Biochemist: Two chains to begin with. The target is an iron-sulfur cluster carrier protein from bacteria, possibly one domain of it: MASDNEANLLPTPDQIESALEGVLDPELGVNIVALGLIYGIEVSPEGIVQLRMTMTTPACPLRTYLARQIAMQLSRIGGITGLRIEWVWDPPWTPEKMRPTARQQLGFPA
The binder is a nanobody, numbered here straight along its chain rather than by an antibody scheme: QVQLVESGGGLVQPRGSLRLSCAASGFTISDALMSWYRQAPGKEREMVSTINSAGDPANYSDSVKGRFTISRDNAKNTVYLHMNSLKPEDTAVYYCNALYRRRVPWGQGTQVTVSS

The predicted pose of the binder on its target:
Amino acid sequence: MASDNEANLLPTPDQIESALEGVLDPELGVNIVALGLIYGIEVSPEGIVQLRMTMTTPACPLRTYLARQIAMQLSRIGGITGLRIEWVWDPPWTPEKMRPTARQQLGFPA
Amino acid sequence: QVQLVESGGGLVQPRGSLRLSCAASGFTISDALMSWYRQAPGKEREMVSTINSAGDPANYSDSVKGRFTISRDNAKNTVYLHMNSLKPEDTAVYYCNALYRRRVPWGQGTQVTVSS
């Protein structure tokens, strides 16, 4: 049997989330995880990452930009074979979904 | 100059109603997330309601759900907070803010006092 050192291990949702911290919202300058834009992460047995995510406001050009940045960040993780992004608007995003440090950085109450 | 100016506060009896207005200048609210916050004496500022650029759905804190309604009028560059069934615990300074790109302007606040 192959040892764990030789197996192709799938990334966990936590590893995906950590990589997504490298993706900035270009208008706010805060990473998409700290903004609370990620609503769900699933990884299939085949290594396809399914993201459910939102935006602070609807914007068609930003979706394409963010999708490219996400793909670039996730390409650094072994075991990923594809990416699917489902853009969701329910529940609506609010500033309360941000991590406290991101709220303070943007000028919202802690 | 980017500015938000709240108005419409005042003294009102319990179970009464008020409409607050927040007029924006120096930017258009059509692309902004607009929010109302409030700060009661001796307490921290807390979120009351938010409304995104699409205008639906709005979000409300549990303490005001069913009593308050946020709305926006992009043509007048103004956001409103319609407050019904007012209670003494709603007494606070009410602040409007916007999230527009990296700018988060705040208004100066308008006092709402609900008599006990």
């Amino acid at each position: 049997m192959a040892s764990d050192n030789e197996a192709n291990l799938l990334p966990t949702p936590d590893q995906i989330e950590s990589a997504l911290e490298g993706v900035l919202d270009p208008e706010l300058g805060v990473n998409i995880v700290a903004l609370g834009l990620i609503y769900g992460i699933e990884v299939s047995p085949e290594g396809i990452v399914q993201l459910r995510m939102t935006m602070t406001t609807p914007a068609c050009p930003l979706r394409t930009y963010l999708a490219r940045q996400i793909a670039m960040q996730l390409s650094r993780i072994g075991g990923i074979t594809g990416l699917r992004i489902e853009w969701v608007w329910d529940p609506p995003w609010t500033p309360e979904k941000m991590r406290p440090t991101a709220r303070q950085q943007l000028g919202f109450p802690a | 100059q980017v500015q938000l100016v709240e108005s419409g506060g005042g003294l009102v009896q319990p179970r009464g109603s008020l409409r607050l207005s927040c007029a924006a200048s120096g930017f258009t609210i059509s692309d902004a997330l607009m929010s109302w916050y409030r700060q009661a004496p001796g307490k921290e500022r807390e979120m009351v309601s938010t409304i995104n650029s699409a205008g639906d759905p709005a979000n409300y804190s549990d303490s005001v759900k069913g009593r308050f309604t946020i709305s926006r009028d992009n043509a007048k560059n103004t956001v409103y907070l319609h407050m019904n069934s007012l209670k003494p615990e709603d007494t606070a300074v009410y602040y409007c803010n916007a999230l527009y790109r990296r700018r988060v302007p705040w208004g100066q606040g308008t006092q709402v006092t609900v008599s006990s």
Where on the target does it sit?

Structural biologist: On a patch built from loops and helix ends. The loops supply Pro26 to Gly29, Thr56 to Pro58, Pro92 to Thr94 and Gly107 to Pro109; the helices supply Pro95, Glu96, Gln105 and Leu106. It is largely greasy, with acidic Glu27 and Glu96 in it. In the starting binder, Leu99 in CDR3 packs against the target's Leu28, Trp93 and Phe108, Arg101 forms a salt bridge with Glu27, and Leu33 in CDR1 rests on Trp93 and Pro95. Structures and binding effects alike are computed, not measured, and may be mistaken.

Biochemist: Start in CDR3, with Y100R. What does that swap do?

Structural biologist: It ranks better, so Arg100 is carried forward. Tyr100 has no steady contact with the target, and Arg100 only grazes Leu28 and Leu106. Elsewhere, the binder's Ser53 gains a hydrogen bond to Thr57, and Asn97 gains one to the backbone of Gly107, while Trp106 loses its own bond there. Perhaps a charged, flexible side chain suits this thinly covered spot better than an aromatic ring, but the direct contacts are too slight to prove it.

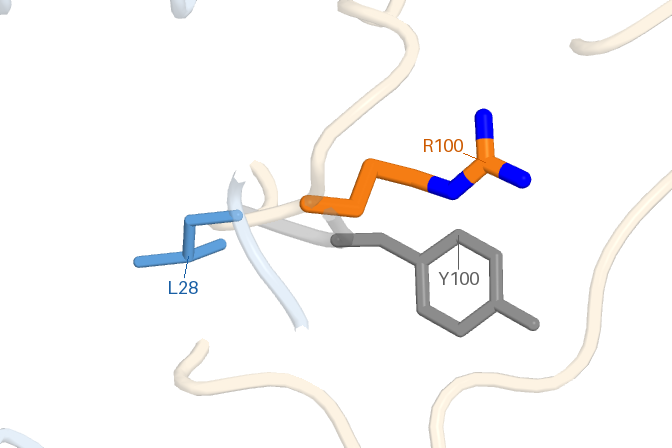
Close-up of Y100R, with the old side chain gray, the new one orange and the target's Leu28 blue. Here and below, any dashes link polar atoms that lie close in one sampled model; the text follows the consensus of the predictions, so the two can differ.

Biochemist: Next door, L99Y puts an aromatic ring at another CDR3 position. How does it fare?

Structural biologist: Predicted affinity decreases sharply, and the best design so far stays as it was. Leu99 packs on the target's Leu28, Thr56, Trp93 and Phe108. With Tyr99 the model cannot settle on a reliable way for the binder to sit, so there are no new contacts to read. A likely reason is that tyrosine is too large, and its hydroxyl too polar, for a space that leucine fills.

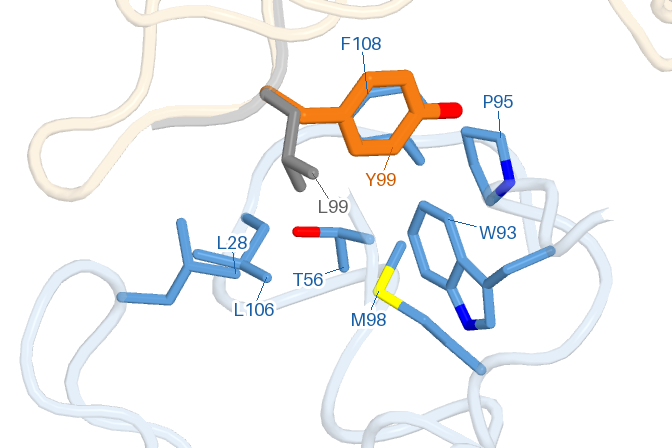
Close-up of L99Y laid onto the earlier design's pose, with the target's Leu28, Thr56, Trp93, Pro95, Met98, Leu106 and Phe108.

Biochemist: Now a pair, S53V+R101F, one swap in CDR2 and one in CDR3.

Structural biologist: This candidate is a far poorer predicted binder and is set aside. In the best design so far, Ser53 hydrogen-bonds to the target's Thr57, while the Arg101 side chain bonds to the backbone of Pro26 and packs on Leu28. Neither Val53 nor Phe101 has a side chain that can hydrogen-bond, which may be the trouble. The pose is unreliable, and the pair doesn't show which swap costs more.

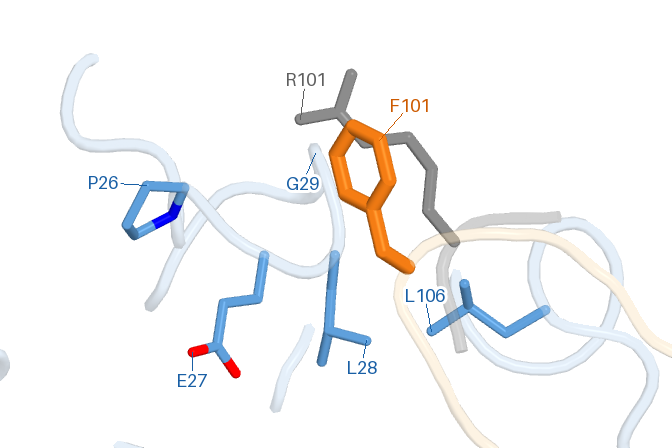
Close-up of R101F laid onto the earlier design's pose, with the target's Pro26, Glu27, Leu28, Gly29 and Leu106.

Biochemist: What about N52G+S53D, both in CDR2?

Structural biologist: It is much less likely to bind, by the model, and isn't kept. Asn52 only brushes Thr56, Thr57 and Pro58, whereas Ser53 holds its hydrogen bond to Thr57. No trustworthy pose emerges for the replacements. One possible cause is the negative charge of Asp53 on a side of the site that includes the target's Glu27; the loss of Asn52's side chain could matter too.

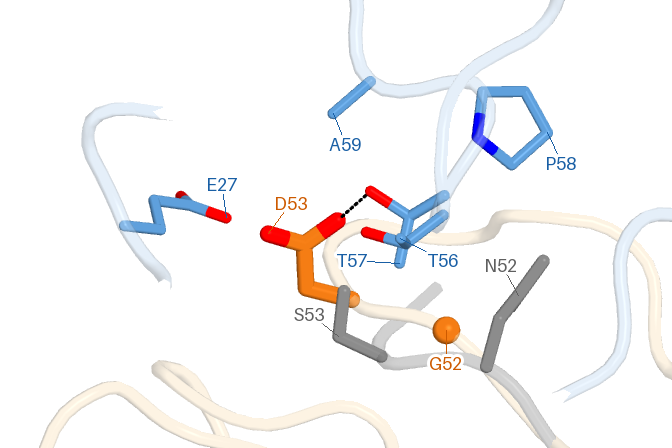
Close-up of N52G+S53D, with the target's Glu27, Thr56, Thr57, Pro58 and Ala59.

Biochemist: And N97D+R101E, which places two acids in CDR3?

Structural biologist: Ranked far worse, so Asn97 and Arg101 both stay. Asn97 hydrogen-bonds to the backbone of Gly107 and packs on Phe108; Arg101 bonds to the backbone of Pro26 and lies on Leu28. The model finds no dependable arrangement for the acidic pair. Glu101 would bring negative charge close to the target's Glu27, so repulsion is a fair inference, though Asp97 may contribute.

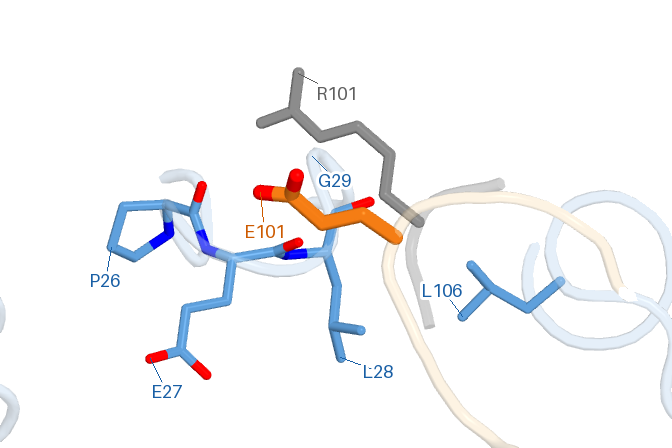
Close-up of R101E laid onto the earlier design's pose, with the target's Pro26, Glu27, Leu28, Gly29 and Leu106.

Biochemist: Consider three together: N52S+A54S in CDR2, with R100Y returning CDR3 to its starting residue there.

Structural biologist: Predicted affinity falls a long way, and the best design so far is unchanged. Ser52 and Ser54 merely graze Pro58, and Tyr100 has no steady contact. The whole binder shifts: Ser53 loses its bond to Thr57 and Asn97 its bond to Gly107, while Tyr37 gains one to Glu96. Those losses fit the poorer rank, but the contacts can't assign the blame to any one swap.

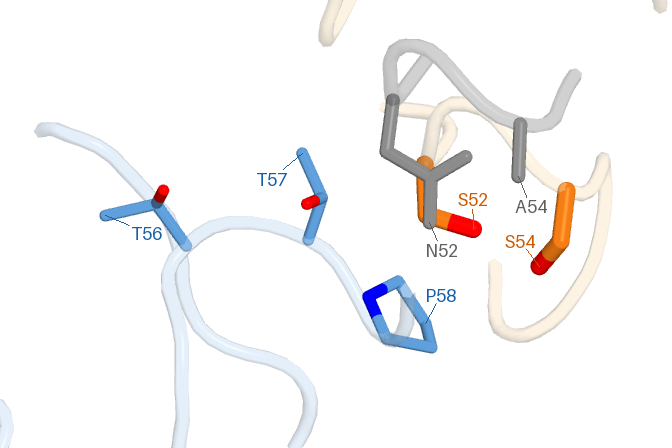
Close-up of N52S+A54S, with the target's Thr56, Thr57 and Pro58.

Biochemist: Back to position 99 with a subtler change, L99I. Both side chains are nonpolar and equal in size.

Structural biologist: Even so, it ranks far worse and goes no further. Leu99's packing on Leu28, Thr56, Trp93 and Phe108 has no reliable counterpart, because the model is unsure of the pose. Since greasiness and size barely change, the shape of the side chain is the likely culprit: isoleucine branches closer to the backbone.

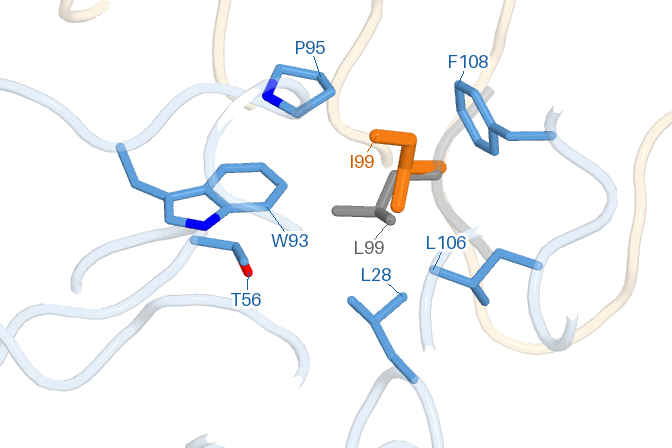
Close-up of L99I, with the target's Leu28, Thr56, Trp93, Pro95, Leu106 and Phe108.

Biochemist: A58Y swaps a very small CDR2 side chain for a big one.

Structural biologist: The result is a far poorer predicted binder, and Ala58 remains. Alanine just touches the target's Pro92 and Trp93. No believable pose is found with Tyr58, probably because the space beside those residues is too tight for a large ring.

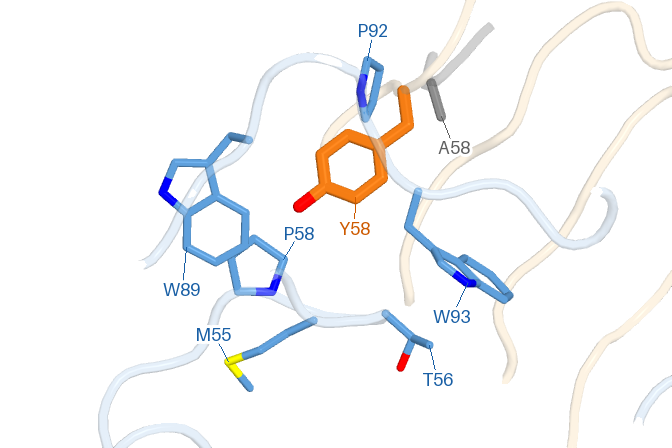
Close-up of A58Y, with the target's Met55, Thr56, Pro58, Trp89, Pro92 and Trp93.

Biochemist: Then S53L+N59S+L99I, two swaps in CDR2 and one in CDR3.

Structural biologist: Binding is much less likely, by the model, and all three are dropped. Ser53's hydrogen bond to Thr57, Asn59's packing on Thr94 and Leu99's broad packing are all put at risk, and the predicted pose can't be trusted. L99I alone already ranks far worse, so it may account for much of this. What the other two add is not separated.

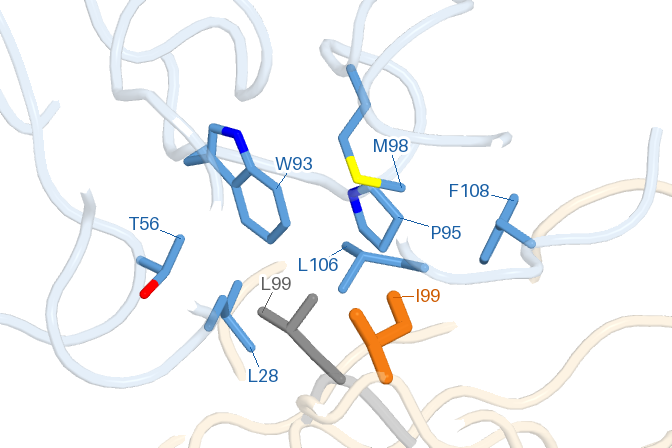
Close-up of L99I in the candidate S53L+N59S+L99I, with the target's Leu28, Thr56, Trp93, Pro95, Met98, Leu106 and Phe108.

Biochemist: Over to CDR1, with L33M+S35L.

Structural biologist: The pair is a better predicted binder, so Met33 and Leu35 join Arg100 in the best design so far. Met33 keeps the packing on Trp93 but gives up Pro95. Leu35 packs on Pro95 and Phe108, which Ser35 only skimmed. Asn59 also gains packing on Pro92, and Trp106 regains its hydrogen bond to Gly107's backbone, though Asn97 loses its own. A larger nonpolar side chain at 35 plausibly suits this greasy patch, but the two swaps arrive together.

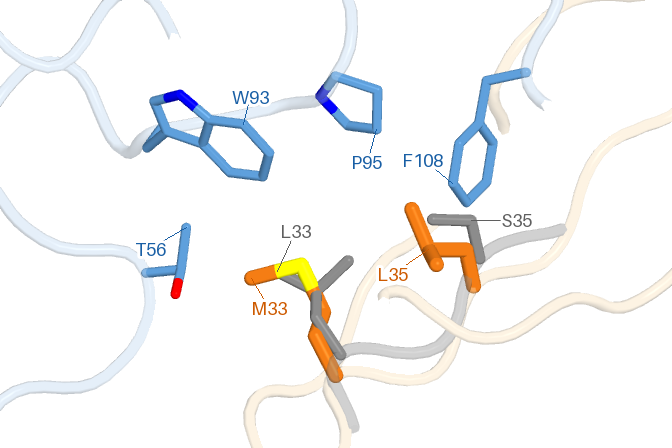
Close-up of L33M+S35L, with the target's Thr56, Trp93, Pro95 and Phe108.

Biochemist: Another trio, A32I+A54S+R103P, spread over CDR1, CDR2 and CDR3.

Structural biologist: Predicted affinity increases, and all three are carried forward. Positions 32 and 54 have no steady target contact before or after. Arg103 gives up a hydrogen bond to the backbone of Gln104, yet Pro103 still packs on Leu106 and Gly107, and Leu99 gains packing on Phe108. Proline's rigidity might steady the CDR3 loop, but the contacts don't settle which swap helps.

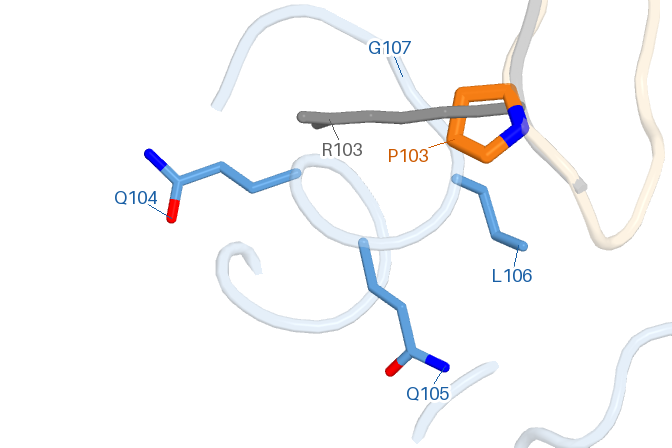
Close-up of R103P, with the target's Gln104, Gln105, Leu106 and Gly107.

Biochemist: In this new background, take R100Y by itself.

Structural biologist: It ranks worse, so Arg100 stays. Tyr100 grazes Leu28 and Leu106 just as arginine does. The visible change is at Arg101, which loses its bond to the backbone of Pro26 and its packing on Leu28. Position 100 may therefore act mostly through its neighbor.

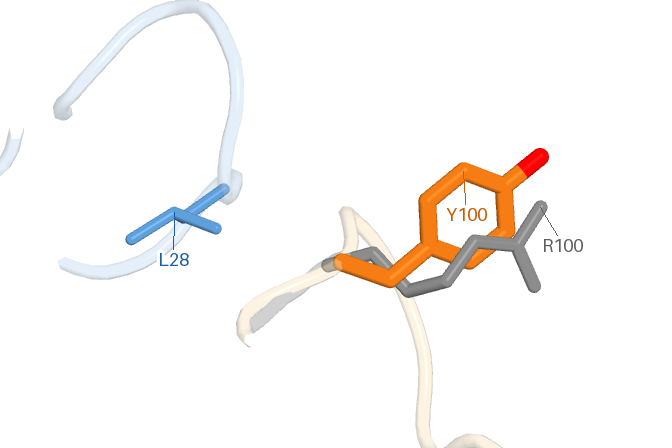
Close-up of R100Y, with the target's Leu28.

Biochemist: L99T offers a smaller, more polar side chain at 99.

Structural biologist: This one is a poorer predicted binder, and Leu99 is retained. Thr99 still packs on Leu28 and Trp93 but loses Thr56 and Phe108. Asn59 lets go of Pro92, while Met47 picks up Glu96. Less nonpolar surface at the center of the site is a reasonable explanation.

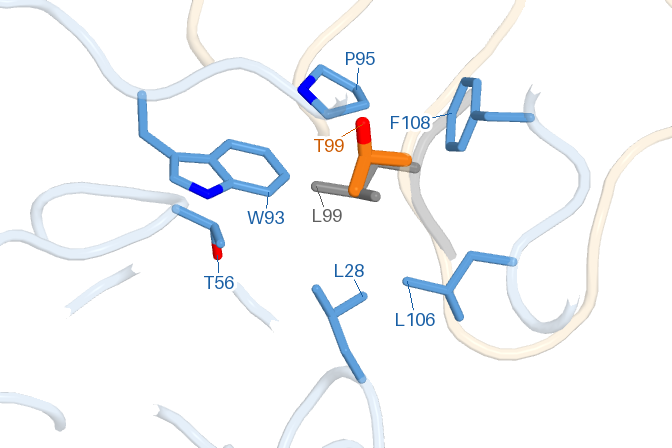
Close-up of L99T, with the target's Leu28, Thr56, Trp93, Pro95, Leu106 and Phe108.

Biochemist: How about A98W, also in CDR3?

Structural biologist: Far worse in the ranking, so Ala98 is kept. Alanine has only a light touch on Phe108. Tryptophan is vastly bulkier and probably has no room here; the model gives no pose firm enough to say more.

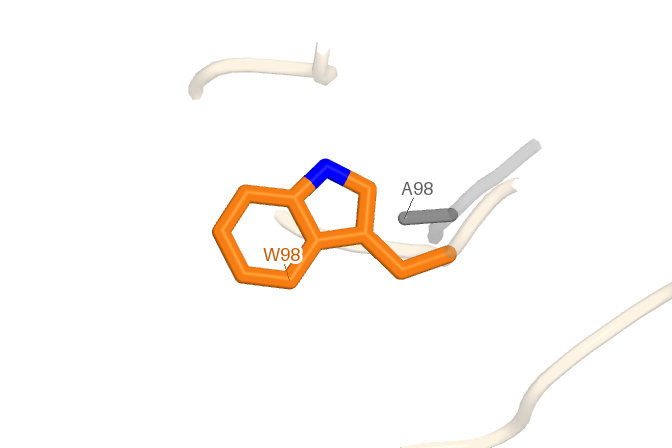
Close-up of A98W, with no target residue close enough to be drawn.

Biochemist: Three more at once: A58T in CDR2, with R100S+P103I in CDR3.

Structural biologist: The trio is less likely to bind, by the model, and is not adopted. Thr58 loses alanine's faint touch on Pro92, Ser100 grazes the same two leucines as arginine, and Ile103 packs on Leu106 and Gly107 as proline does. Met47 even gains Glu96. These contacts don't explain the drop, and no swap can be singled out.

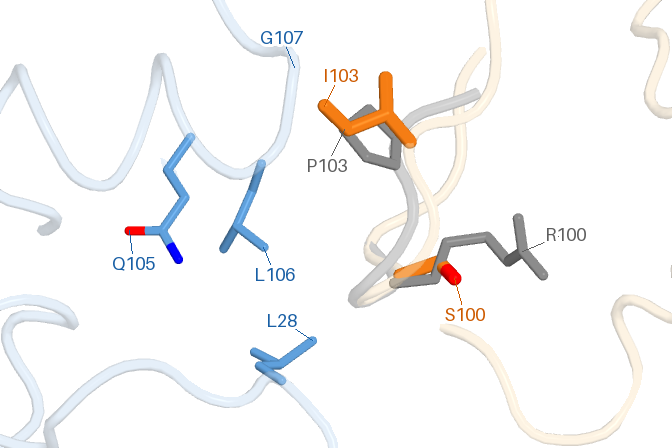
Close-up of R100S+P103I, with the target's Leu28, Gln105, Leu106 and Gly107.

Biochemist: L35S+R100Y puts the starting residues back at two positions.

Structural biologist: Predicted affinity drops heavily, and the best design so far holds. Ser35 keeps only a faint touch on Pro95 and loses Phe108, while Arg101 again loses Pro26 and Leu28. R100Y alone ranks worse, but not far worse, so the extra fall suggests that the nonpolar bulk of Leu35 matters.

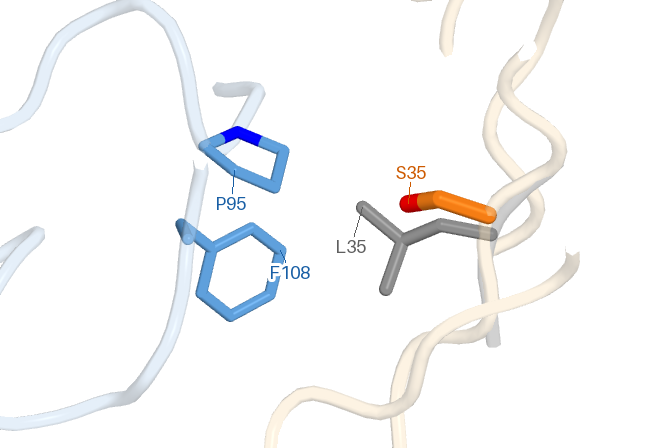
Close-up of L35S, with the target's Pro95 and Phe108.

Biochemist: Next, A58I+L99A, which enlarges one side chain and shrinks another.

Structural biologist: It comes out a far poorer predicted binder and is rejected. Ala99 is too small to replace leucine's packing on Leu28, Thr56, Trp93 and Phe108, and Ile58 may crowd Pro92. With no dependable pose, the two effects can't be told apart.

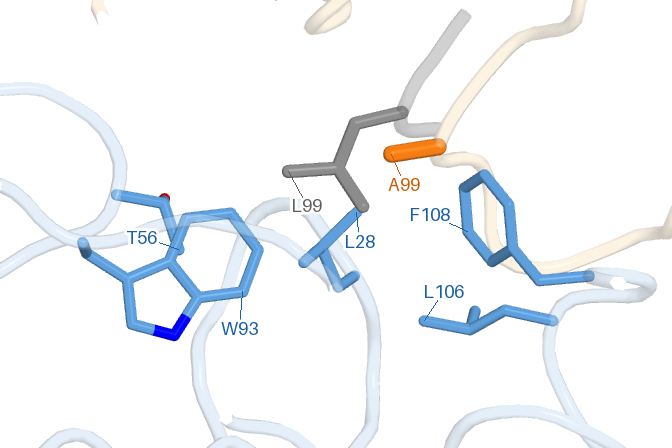
Close-up of L99A, with the target's Leu28, Thr56, Trp93, Leu106 and Phe108.

Biochemist: And S53R, a single swap in CDR2?

Structural biologist: It ranks about level with the best design so far, so Ser53 stays. Arg53 forms a salt bridge with the target's Glu27 and packs on Thr57, where serine only touched Thr57 lightly. Asn59, however, loses its packing on Pro92. The gain and loss may roughly cancel.

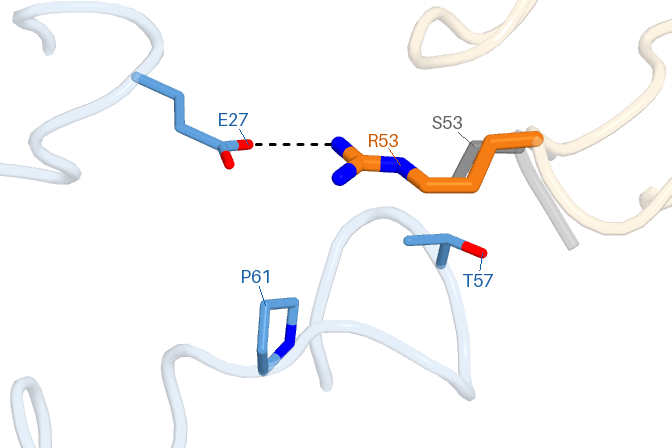
Close-up of S53R, with the target's Glu27, Thr57 and Pro61.

Biochemist: Which design stands at the end?

Structural biologist: The one carrying A32I+L33M+S35L+A54S+Y100R+R103P. It ranks far better than the start, and the model is confident of its interface: QVQLVESGGGLVQPRGSLRLSCAASGFTISDIMMLWYRQAPGKEREMVSTINSSGDPANYSDSVKGRFTISRDNAKNTVYLHMNSLKPEDTAVYYCNALRRRPVPWGQGTQVTVSS

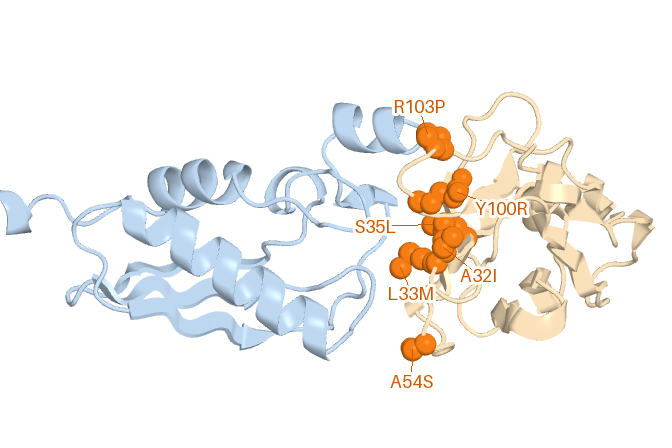
The whole final complex, with the target pale blue, the binder pale orange and the side chains that differ from the start as orange spheres.

Biochemist: So what does this target want from a binder?

Structural biologist: The predictions favor a nonpolar core with a few polar anchors. Leucine at 99 is the clearest requirement: tyrosine, isoleucine and threonine each rank worse alone, and alanine does so in a pair. Beside it, leucine at 35 is favored against Pro95 and Phe108, with methionine at 33 on Trp93, though those two were never tested apart.

At 101, the predictions favor arginine, which reaches Pro26 and Leu28; phenylalanine and glutamate appear only in losing pairs, and an acid near Glu27 looks risky. Arginine also beats tyrosine at 100, despite its faint contacts. Proline at 103 belongs to a winning trio, so its own share is uncertain.

Positions 58 and 98 seem to want a small side chain: a large ring ranks far worse at either. At 53, serine and arginine are about equal, while valine, leucine and aspartate occur only in losing combinations. Trp106, Tyr37, Met47, Asn59 and Asn97 complete the predicted contacts, but none is tested alone, so keeping them is the cautious choice.